# Fitting an antibody to a Ralstonia aspartic protease

The surface this antibody covers on an aspartic protease from Ralstonia is a patch of strands and loops. Lysines and threonines line the strands, while the loops offer leucine, proline and tyrosine to pack against. All structures and binding effects here are computed predictions and may be mistaken.

Target sequence: MKITKITGKKSFLFAVATAGMLIAGYASAQQSVELTGKNLTANCVRFYVNGNQDVKPGDTRLLGTVKSKQTFMGSIFKSRTCGGAAIQNFWYTTNTAAKQTWNPPYAAKN

Starting antibody Fv: VH: EVQLVESGGGLVQPGGSLRLSCAASGFTGIPLIMHWVRQAPGKGLEWVASIVLVSGYTSYADSVKGRFTISADTSKNTAYLQMNSLRAEDTAVYYCAREVQEYWYSPDYRYYWGQGTLVTVSS VL: DIQMTQSPSSLSASVGDRVTITCRASQSIGSVLAWYQQKPGKAPKLLIYSASKLESGVPSRFSGSRSGTDFTLTISSLQPEDFATYYCQQDIRNPWTFGQGTKVEIK

Predicted starting complex, target first:
């Protein structure tokens, strides 16, 4: 299999989210997808997927089943317990693949 | 061609030290985590340590905490395992394994292993 | 830690036999499970990733499946080169954990 590094262009949706619009995903297809998150930061990460899911550095979490083509937020916290204020937010928009992964901070640097 | 090459194994007395290296080459995907996994003679696979490559975050098995230190030099694509205060029960083949993704947001994590390097701790 | 309980620990089979190896996770891991083949003196070789996807260059007689927390590796028609030890491994939770191994021996 040829491996192509695909760096997505910076999301146009990022600018819209900062304008106070509803960030709830737009359901344009009825596919259910399984989302997995892996925290590759040195900090606690919260995934706002099926409730708040706090993930320690190096850990993976089965975030659960969600709909395709929906945008989800995550936050990076200075503390190991996700206490206090988030120091950085990041986003992921699900595609139609039945299983997907979300591995901050790589996505946060697009 | 993807390749992981371990080195630094050998015969050492109890209480001694060794430093293992794992050199990576030929990878075009996104590197996630480097792992050390050991296998004692005739036994199964046992995870030892990991380092998250982008953040430097390290984790250790309870059996090696305080004695082993994992590190990485990303400029050399090389990970290291410093093993101190070695015991007979540390005798094993030590494998490095690299966890990658082929592309951003791939549905899959992929795993590549080196050939292993033998560490023998004996009086 | 997530425990991976693999069975059987060993089996004897003839060339051409259908072989089934199972692995049970102590909690949900989704499909984040790998299967490895290991021959004496060699490193583990990845066969199956993501529970059911075949690694490049692995013969199509190998397959993997999932039902909840139960995972199965199947060899549809055992070949002489398939006599080895097989391991499952989860990657949903750090640290990695492995099944105890299944040694497949010639009958």
């Amino acid at each position: 299999m040829k491996i192509t590094k695909i760096t997505g262009k910076k999301s146009f949706l990022f600018a819209v989210a900062t304008a106070g619009m509803l960030i709830a995903g737009y359901a344009s297809a009825q596919q259910s997808v399984e989302l997995t998150g892996k925290n590759l930061t040195a900090n606690c990460v919260r995934f706002y997927v099926n409730g708040n899911q706090d993930v320690k550095p190096g850990d993976t979490r089965l975030l659960g089943t969600v709909k395709s083509k929906q945008t989800f937020m995550g936050s990076i916290f200075k503390s190991r317990t996700c206490g206090g204020a988030a120091i950085q937010n990041f986003w992921y928009t699900t595609n139609t693949a039945a299983k997907q992964t979300w591995n901050p901070p790589y996505a946060a640097k697009n | 061609e993807v390749q992981l090459v371990e080195s630094g194994g050998g015969l050492v007395q109890p209480g001694g030290s060794l430093r293992l290296s794992c050199a990576a080459s030929g990878f075009t995907g996104i590197p996630l985590i480097m792992h050390w996994v050991r296998q004692a003679p005739g036994k199964g696979l046992e995870w030892v340590a990991s380092i998250v490559l982008v953040s430097g975050y390290t984790s250790y098995a309870d059996s090696v905490k305080g004695r082993f230190t994992i590190s990485a030099d990303t400029s050399k694509n090389t990970a290291y395992l410093q093993m101190n205060s070695l015991r007979a029960e540390d005798t094993a083949v030590y494998y490095c394994a690299r966890e990658v993704q082929e592309y951003w947001y791939s549905p899959d994590y992929r795993y590549y292993w080196g050939q292993g390097t033998l560490v023998t701790v004996s009086s | 830690d997530i425990q991976m309980t693999q069975s059987p620990s060993s089996l004897s089979a003839s060339v051409g036999d259908r072989v089934t190896i199972t692995c049970r996770a102590s909690q949900s891991i989704g499909s984040v499970l790998a299967w490895y083949q290991q021959k004496p003196g060699k490193a583990p070789k990845l066969l199956i990733y993501s529970a059911s996807k075949l690694e490049s260059g692995v013969p199509s007689r190998f397959s993997g499946s999932r039902s909840g927390t139960d995972f199965t590796l199947t060899i549809s028609s055992l070949q002489p080169e398939d006599f080895a030890t097989y391991y499952c491994q989860q990657d949903i939770r750090n640290p990695w954990t492995f099944g105890q191994g299944t040694k497949v021996e010639i009958k």

Antibody residues are marked HC (heavy chain) or LC (light chain) and numbered sequentially along each chain. Unmarked residues belong to the target. Each design is built on the baseline, the best design so far, and compared with it.

## The rim and the middle of the patch

Changing HC Tyr57 to Arg in CDR-H2 makes the modelled interaction much weaker. The tyrosine rests against Pro57, a natural pairing of two rings. Arginine yields no reliable pose, perhaps because a flexible, charged chain is a poor stand-in for that flat surface.

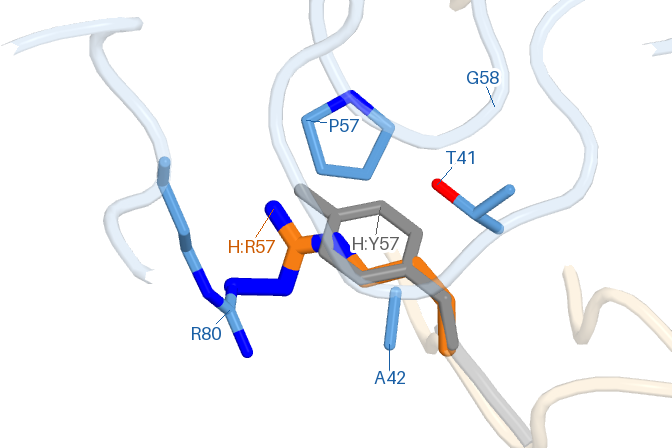
HC Tyr57 to Arg near Pro57 and Arg80, with the old side chain gray, the new one orange and target residues blue. Only one of the repeated predictions is pictured each time, with dashes for its possible hydrogen bonds; the discussion ignores those that don't recur across predictions.

With LC Ile92 to Val in CDR-L3, the modelled interaction is essentially unchanged. Valine gives up isoleucine's packing on Thr60 and Leu62 but keeps the backbone-to-backbone hydrogen bond with Thr60, which may be the more important contact. The baseline keeps isoleucine.

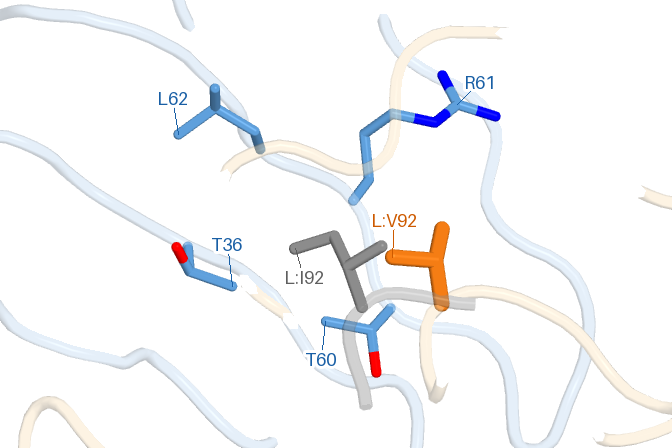
LC Ile92 to Val beside Thr60, Arg61 and Leu62.

HC Ile33 to Arg, in CDR-H1, weakens the modelled interaction. Isoleucine packs against Leu40, whereas the arginine design has no dependable placement. A charge probably sits badly on this nonpolar spot.

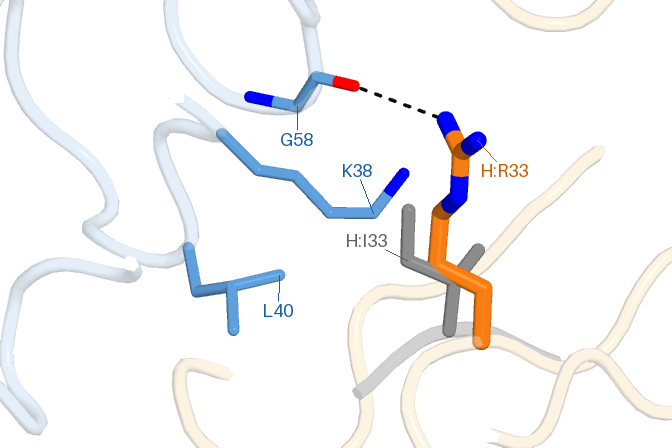
HC Ile33 to Arg near Lys38, Leu40 and Gly58.

The modelled interaction gets stronger with LC Val32 to Tyr in CDR-L1. Valine only grazes Thr36, while tyrosine both packs on it and hydrogen bonds to it. HC Leu32 also gains contact with Lys38. These gains appear to outweigh three losses: HC Tyr105's packing on Tyr92, and the salt bridges from LC Arg66 to Glu34 and from LC Asp91 to Lys38. This becomes the baseline.

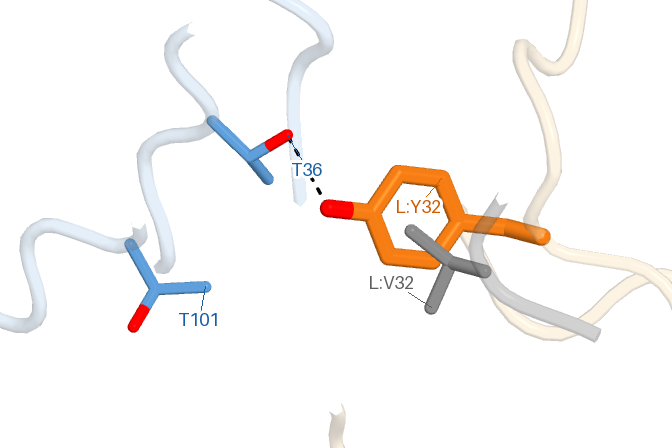
LC Val32 to Tyr beside Thr36 and Thr101.

## Lys38 and the neighboring loop

HC Glu99 to Leu, in CDR-H3, leaves the modelled interaction far weaker. Glutamate forms a salt bridge with Lys38, and with leucine no convincing complex emerges. The lysine likely needs this negative partner, especially now that its bridge to LC Asp91 is gone.

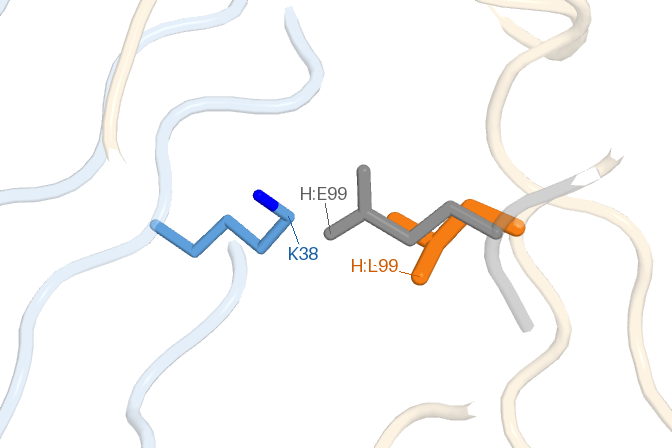
HC Glu99 to Leu next to Lys38.

Replacing HC Ser55 with Gly in CDR-H2 sharply weakens the modelled interaction. Serine hydrogen bonds to the backbone of Leu40 and Thr41 and packs on Thr41 and Ala42. Glycine has no side chain to do this, and the pose becomes uncertain.

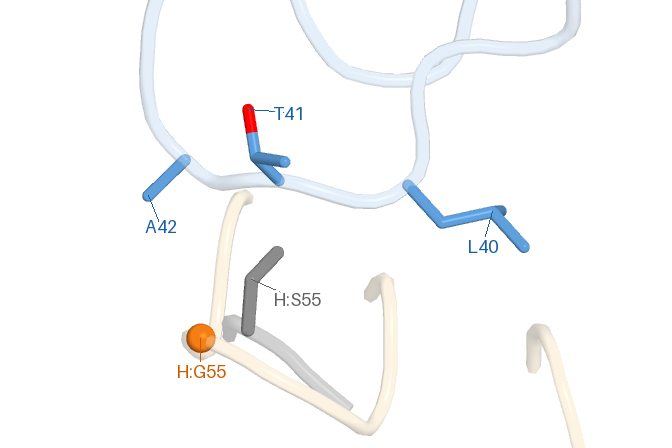
HC Ser55 to Gly beside Leu40, Thr41 and Ala42.

HC Ser55 to Lys also gives a much weaker modelled interaction, again without a trustworthy pose. Lysine can donate hydrogen bonds, but it is probably too long to do so from here. Together, the two replacements suggest that this target loop suits a short hydroxyl side chain.

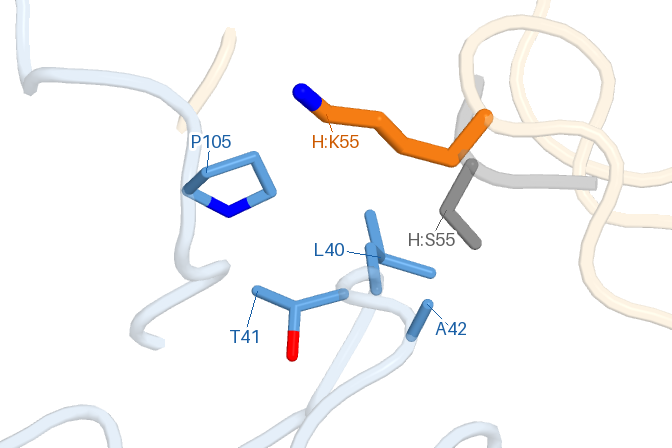
HC Ser55 to Lys near Leu40, Thr41, Ala42 and Pro105.

## Around Gly58 and Asp59

The next design combines LC Ser28 to Gly in CDR-L1 with LC Arg93 to Glu in CDR-L3, and the modelled interaction gets far weaker. The serine just brushes Leu62. The arginine packs on Asp59 but lies near the like-charged Arg61. Reversing its charge could relieve one repulsion while creating another with Asp59. With two replacements and no reliable pose, though, the cause stays open.

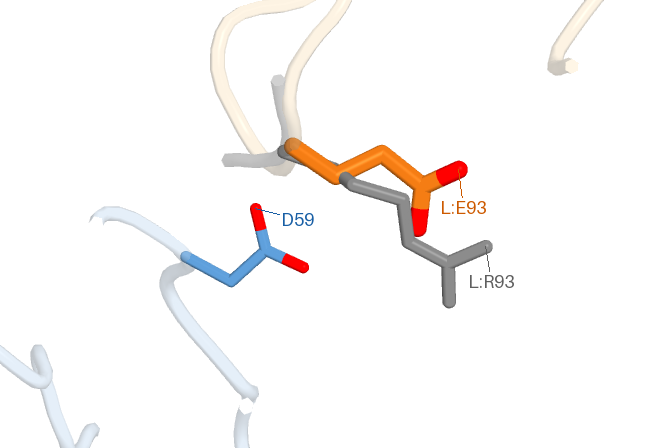
LC Arg93 to Glu near Asp59, with the variant laid onto the earlier design's pose.

HC Ile33 to Glu weakens the modelled interaction greatly. In this baseline, isoleucine packs on both Leu40 and Gly58, and the glutamate design cannot be placed with confidence. Both signs of charge have now fared poorly here, which points to a need for nonpolar packing despite the nearby Lys38.

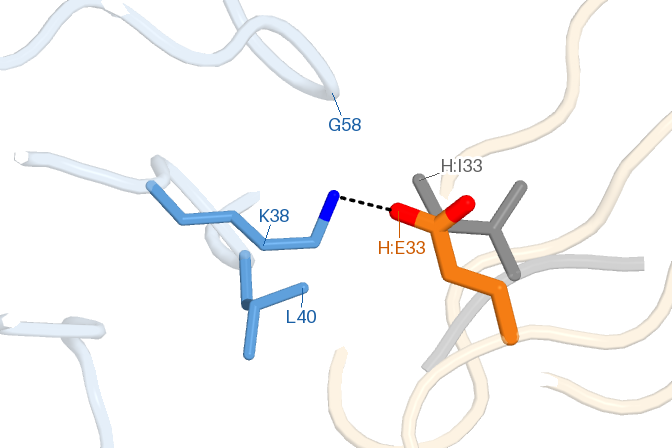
HC Ile33 to Glu among Lys38, Leu40 and Gly58.

## Along CDR-H3

HC Tyr105 to Leu strengthens the modelled interaction. By this stage the tyrosine makes only glancing contact with Lys109 and Asn110 at the target's tail. Leucine packs on Tyr92 instead, so the smaller nonpolar side chain may settle more easily against that ring. The replacement joins the baseline.

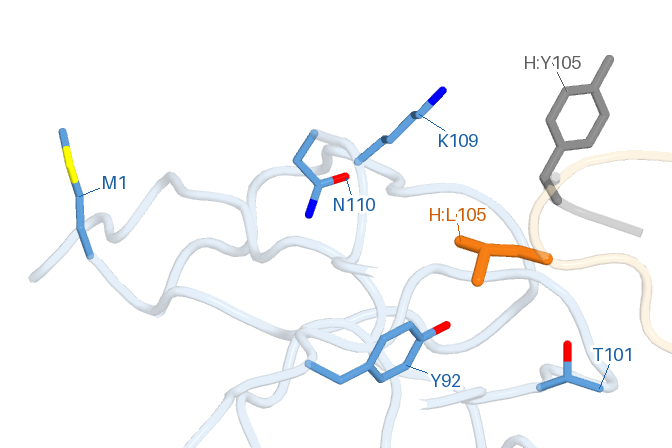
HC Tyr105 to Leu near Tyr92, Lys109 and Asn110.

After HC Tyr109 to Phe, the modelled interaction is much weaker. The ring still packs on Lys38 and Thr101, but without the hydroxyl it loses both its hydrogen bond and its packing with Asn103. LC Tyr32 gains contact with Thr60, yet three more hydrogen bonds disappear: HC Gln101 to Thr101, LC Ser31 to Lys99, and one from the LC Ile92 backbone to Thr60. That single hydroxyl seems to steady a wider polar network.

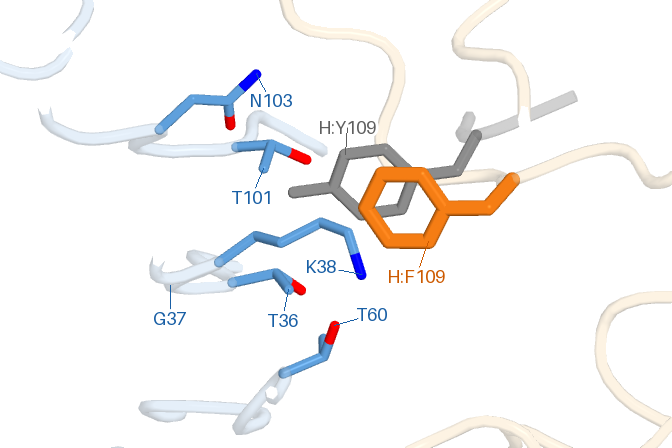
HC Tyr109 to Phe among Lys38, Thr101 and Asn103.

## The strand from Thr60 to Leu62

LC Gly30 to Val, in CDR-L1, makes the modelled interaction weaker. Valine packs on Leu62, which glycine hardly reaches, and LC Tyr32 picks up Thr60. However, LC Ser31 loses its hydrogen bond to Lys99, the LC Ile92 backbone loses one to Thr60, and HC Tyr109 stops packing on Asn103. A branched side chain may shift a loop that relies on glycine's flexibility.

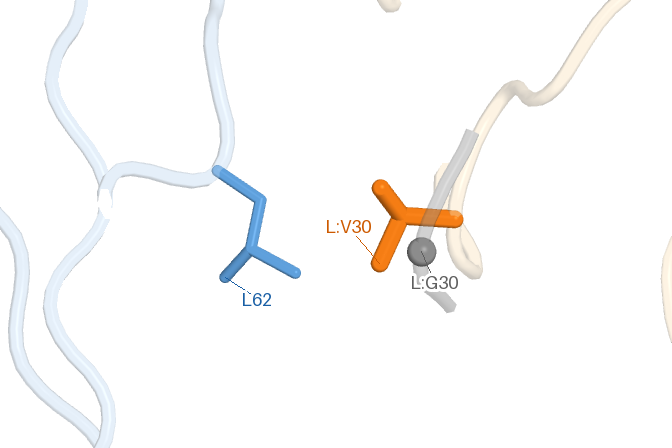
LC Gly30 to Val next to Leu62.

The modelled interaction weakens steeply with LC Ile92 to Phe. The ring spreads across Thr60, Arg61 and Leu62, covering more than isoleucine does. One hydrogen bond to Thr60 survives, but the backbone-to-backbone bond is lost, as is HC Leu32's packing on Lys38. The extra bulk plausibly pushes the two backbones apart.

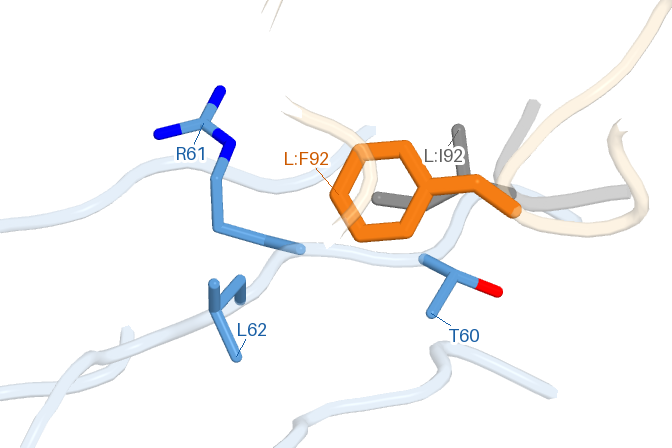
LC Ile92 to Phe against Thr60, Arg61 and Leu62.

Pairing HC Tyr103 to Ser in CDR-H3 with LC Ile92 to Thr leaves the modelled interaction about level. HC position 103 has no lasting target contact either way, and the threonine retains only the backbone-to-backbone bond with Thr60. New packing of HC Ile33 on Gly58 and LC Tyr32 on Thr60 comes with lost contacts from HC Leu105 to Tyr92, HC Ser106 to Thr101 and HC Tyr109 to Asn103. The baseline stands.

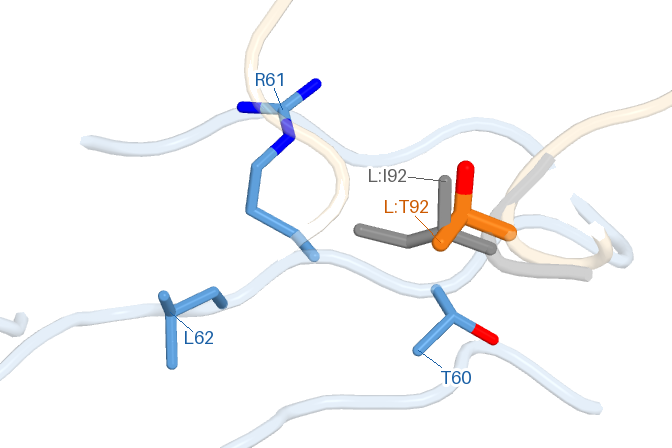
LC Ile92 to Thr beside Thr60, Arg61 and Leu62.

## Lys99 and the surrounding antibody loops

LC Ser31 to Tyr in CDR-L1, together with LC Asp91 to Gly in CDR-L3, makes the modelled interaction stronger. Serine's hydrogen bond to Lys99 gives way to tyrosine packing, which suits lysine's long hydrocarbon stem. Neither aspartate nor glycine at LC position 91 holds a steady target contact, and HC Tyr109 stops packing on Asn103. The credit cannot be divided between the two replacements, and both carry forward.

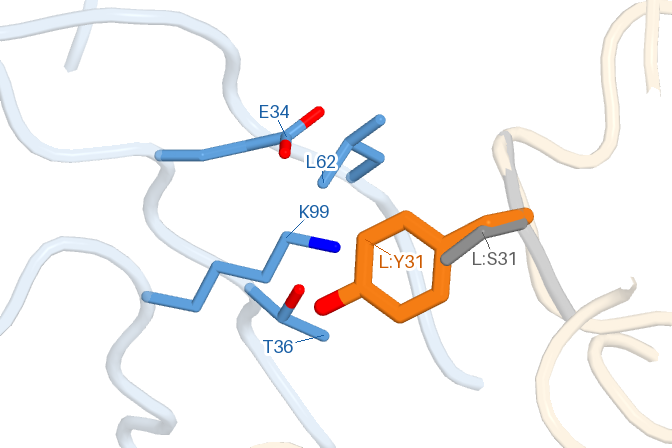
LC Ser31 to Tyr near Thr36, Leu62 and Lys99.

On its own, HC Tyr103 to Ser gives a stronger modelled interaction and a new baseline. The contacts do not explain why. Neither side chain consistently touches the target, and the design loses HC Ile30's packing on Tyr106 and the HC Ser106 backbone bond to Thr101.

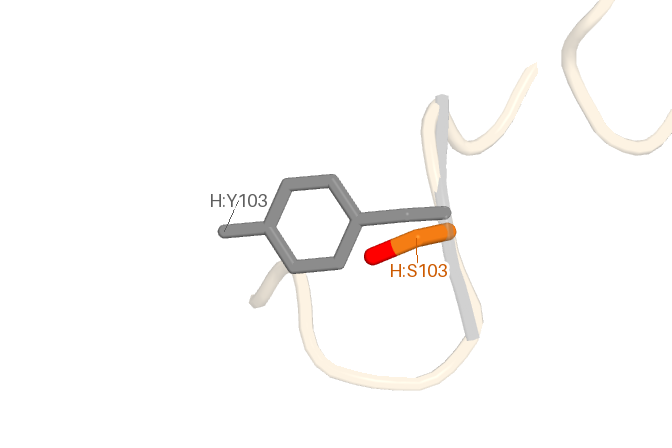
HC Tyr103 to Ser, with no target residue close enough to draw.

With LC Ile92 to Thr on this baseline, the modelled interaction gets stronger. Threonine, branched like isoleucine but smaller, keeps both the backbone pairing and the packing with Thr60. HC Tyr109 and LC Tyr32 now also pack on Thr60, and LC Tyr31 reaches Leu62. The compact side chain may let these rings close in, though similarly sized valine brought no gain earlier. Since this replacement and HC Tyr103 to Ser were neutral as a pair before, their value seems to depend on the surrounding residues. The threonine stays.

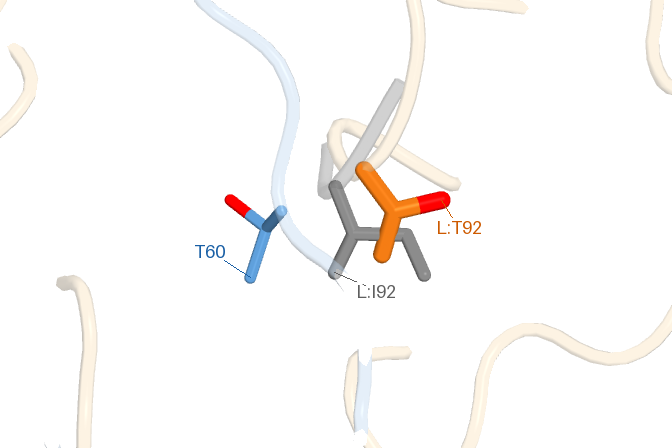
LC Ile92 to Thr next to Thr60.

## The whole interface

That last design is the best overall, with a confidently predicted interface and a modelled interaction far stronger than at the start. It carries HC Tyr103 to Ser, HC Tyr105 to Leu, LC Ser31 to Tyr, LC Val32 to Tyr, LC Asp91 to Gly and LC Ile92 to Thr.

Final antibody Fv: VH: EVQLVESGGGLVQPGGSLRLSCAASGFTGIPLIMHWVRQAPGKGLEWVASIVLVSGYTSYADSVKGRFTISADTSKNTAYLQMNSLRAEDTAVYYCAREVQESWLSPDYRYYWGQGTLVTVSS VL: DIQMTQSPSSLSASVGDRVTITCRASQSIGYYLAWYQQKPGKAPKLLIYSASKLESGVPSRFSGSRSGTDFTLTISSLQPEDFATYYCQQGTRNPWTFGQGTKVEIK

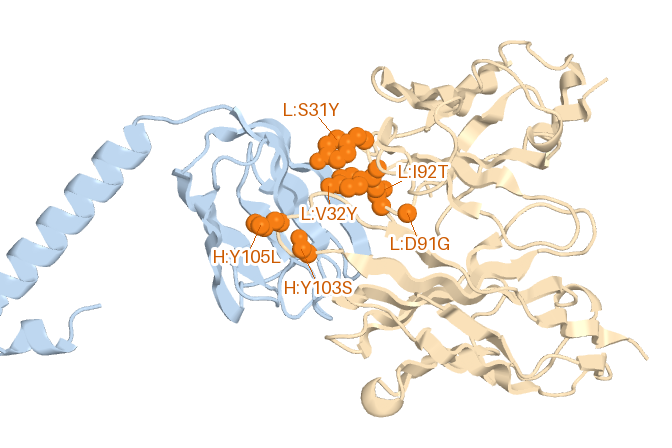
The final complex, with the target pale blue, the antibody pale orange and side chains that differ from the start as orange spheres.

On the heavy chain, the predictions favor precise polar partners: HC Glu99 for Lys38, the short hydroxyl of HC Ser55 for the backbone of Leu40 and Thr41, and the hydroxyl of HC Tyr109 for Asn103. They also favor nonpolar HC Ile33 against Leu40 and the ring of HC Tyr57 against Pro57. At the edge, the smaller HC Ser103 and HC Leu105 are preferred to tyrosines, although neither has a steady contact in the final complex.

On the light chain, they favor LC Tyr32 on Thr36 and a compact residue at LC position 92 that preserves backbone pairing with Thr60. LC Tyr31 on Lys99 also fits, though it is tested only alongside LC Gly91. They disfavor charge at HC position 33, arginine at HC position 57, added bulk at LC positions 30 and 92, and the loss of any of the three heavy-chain polar anchors.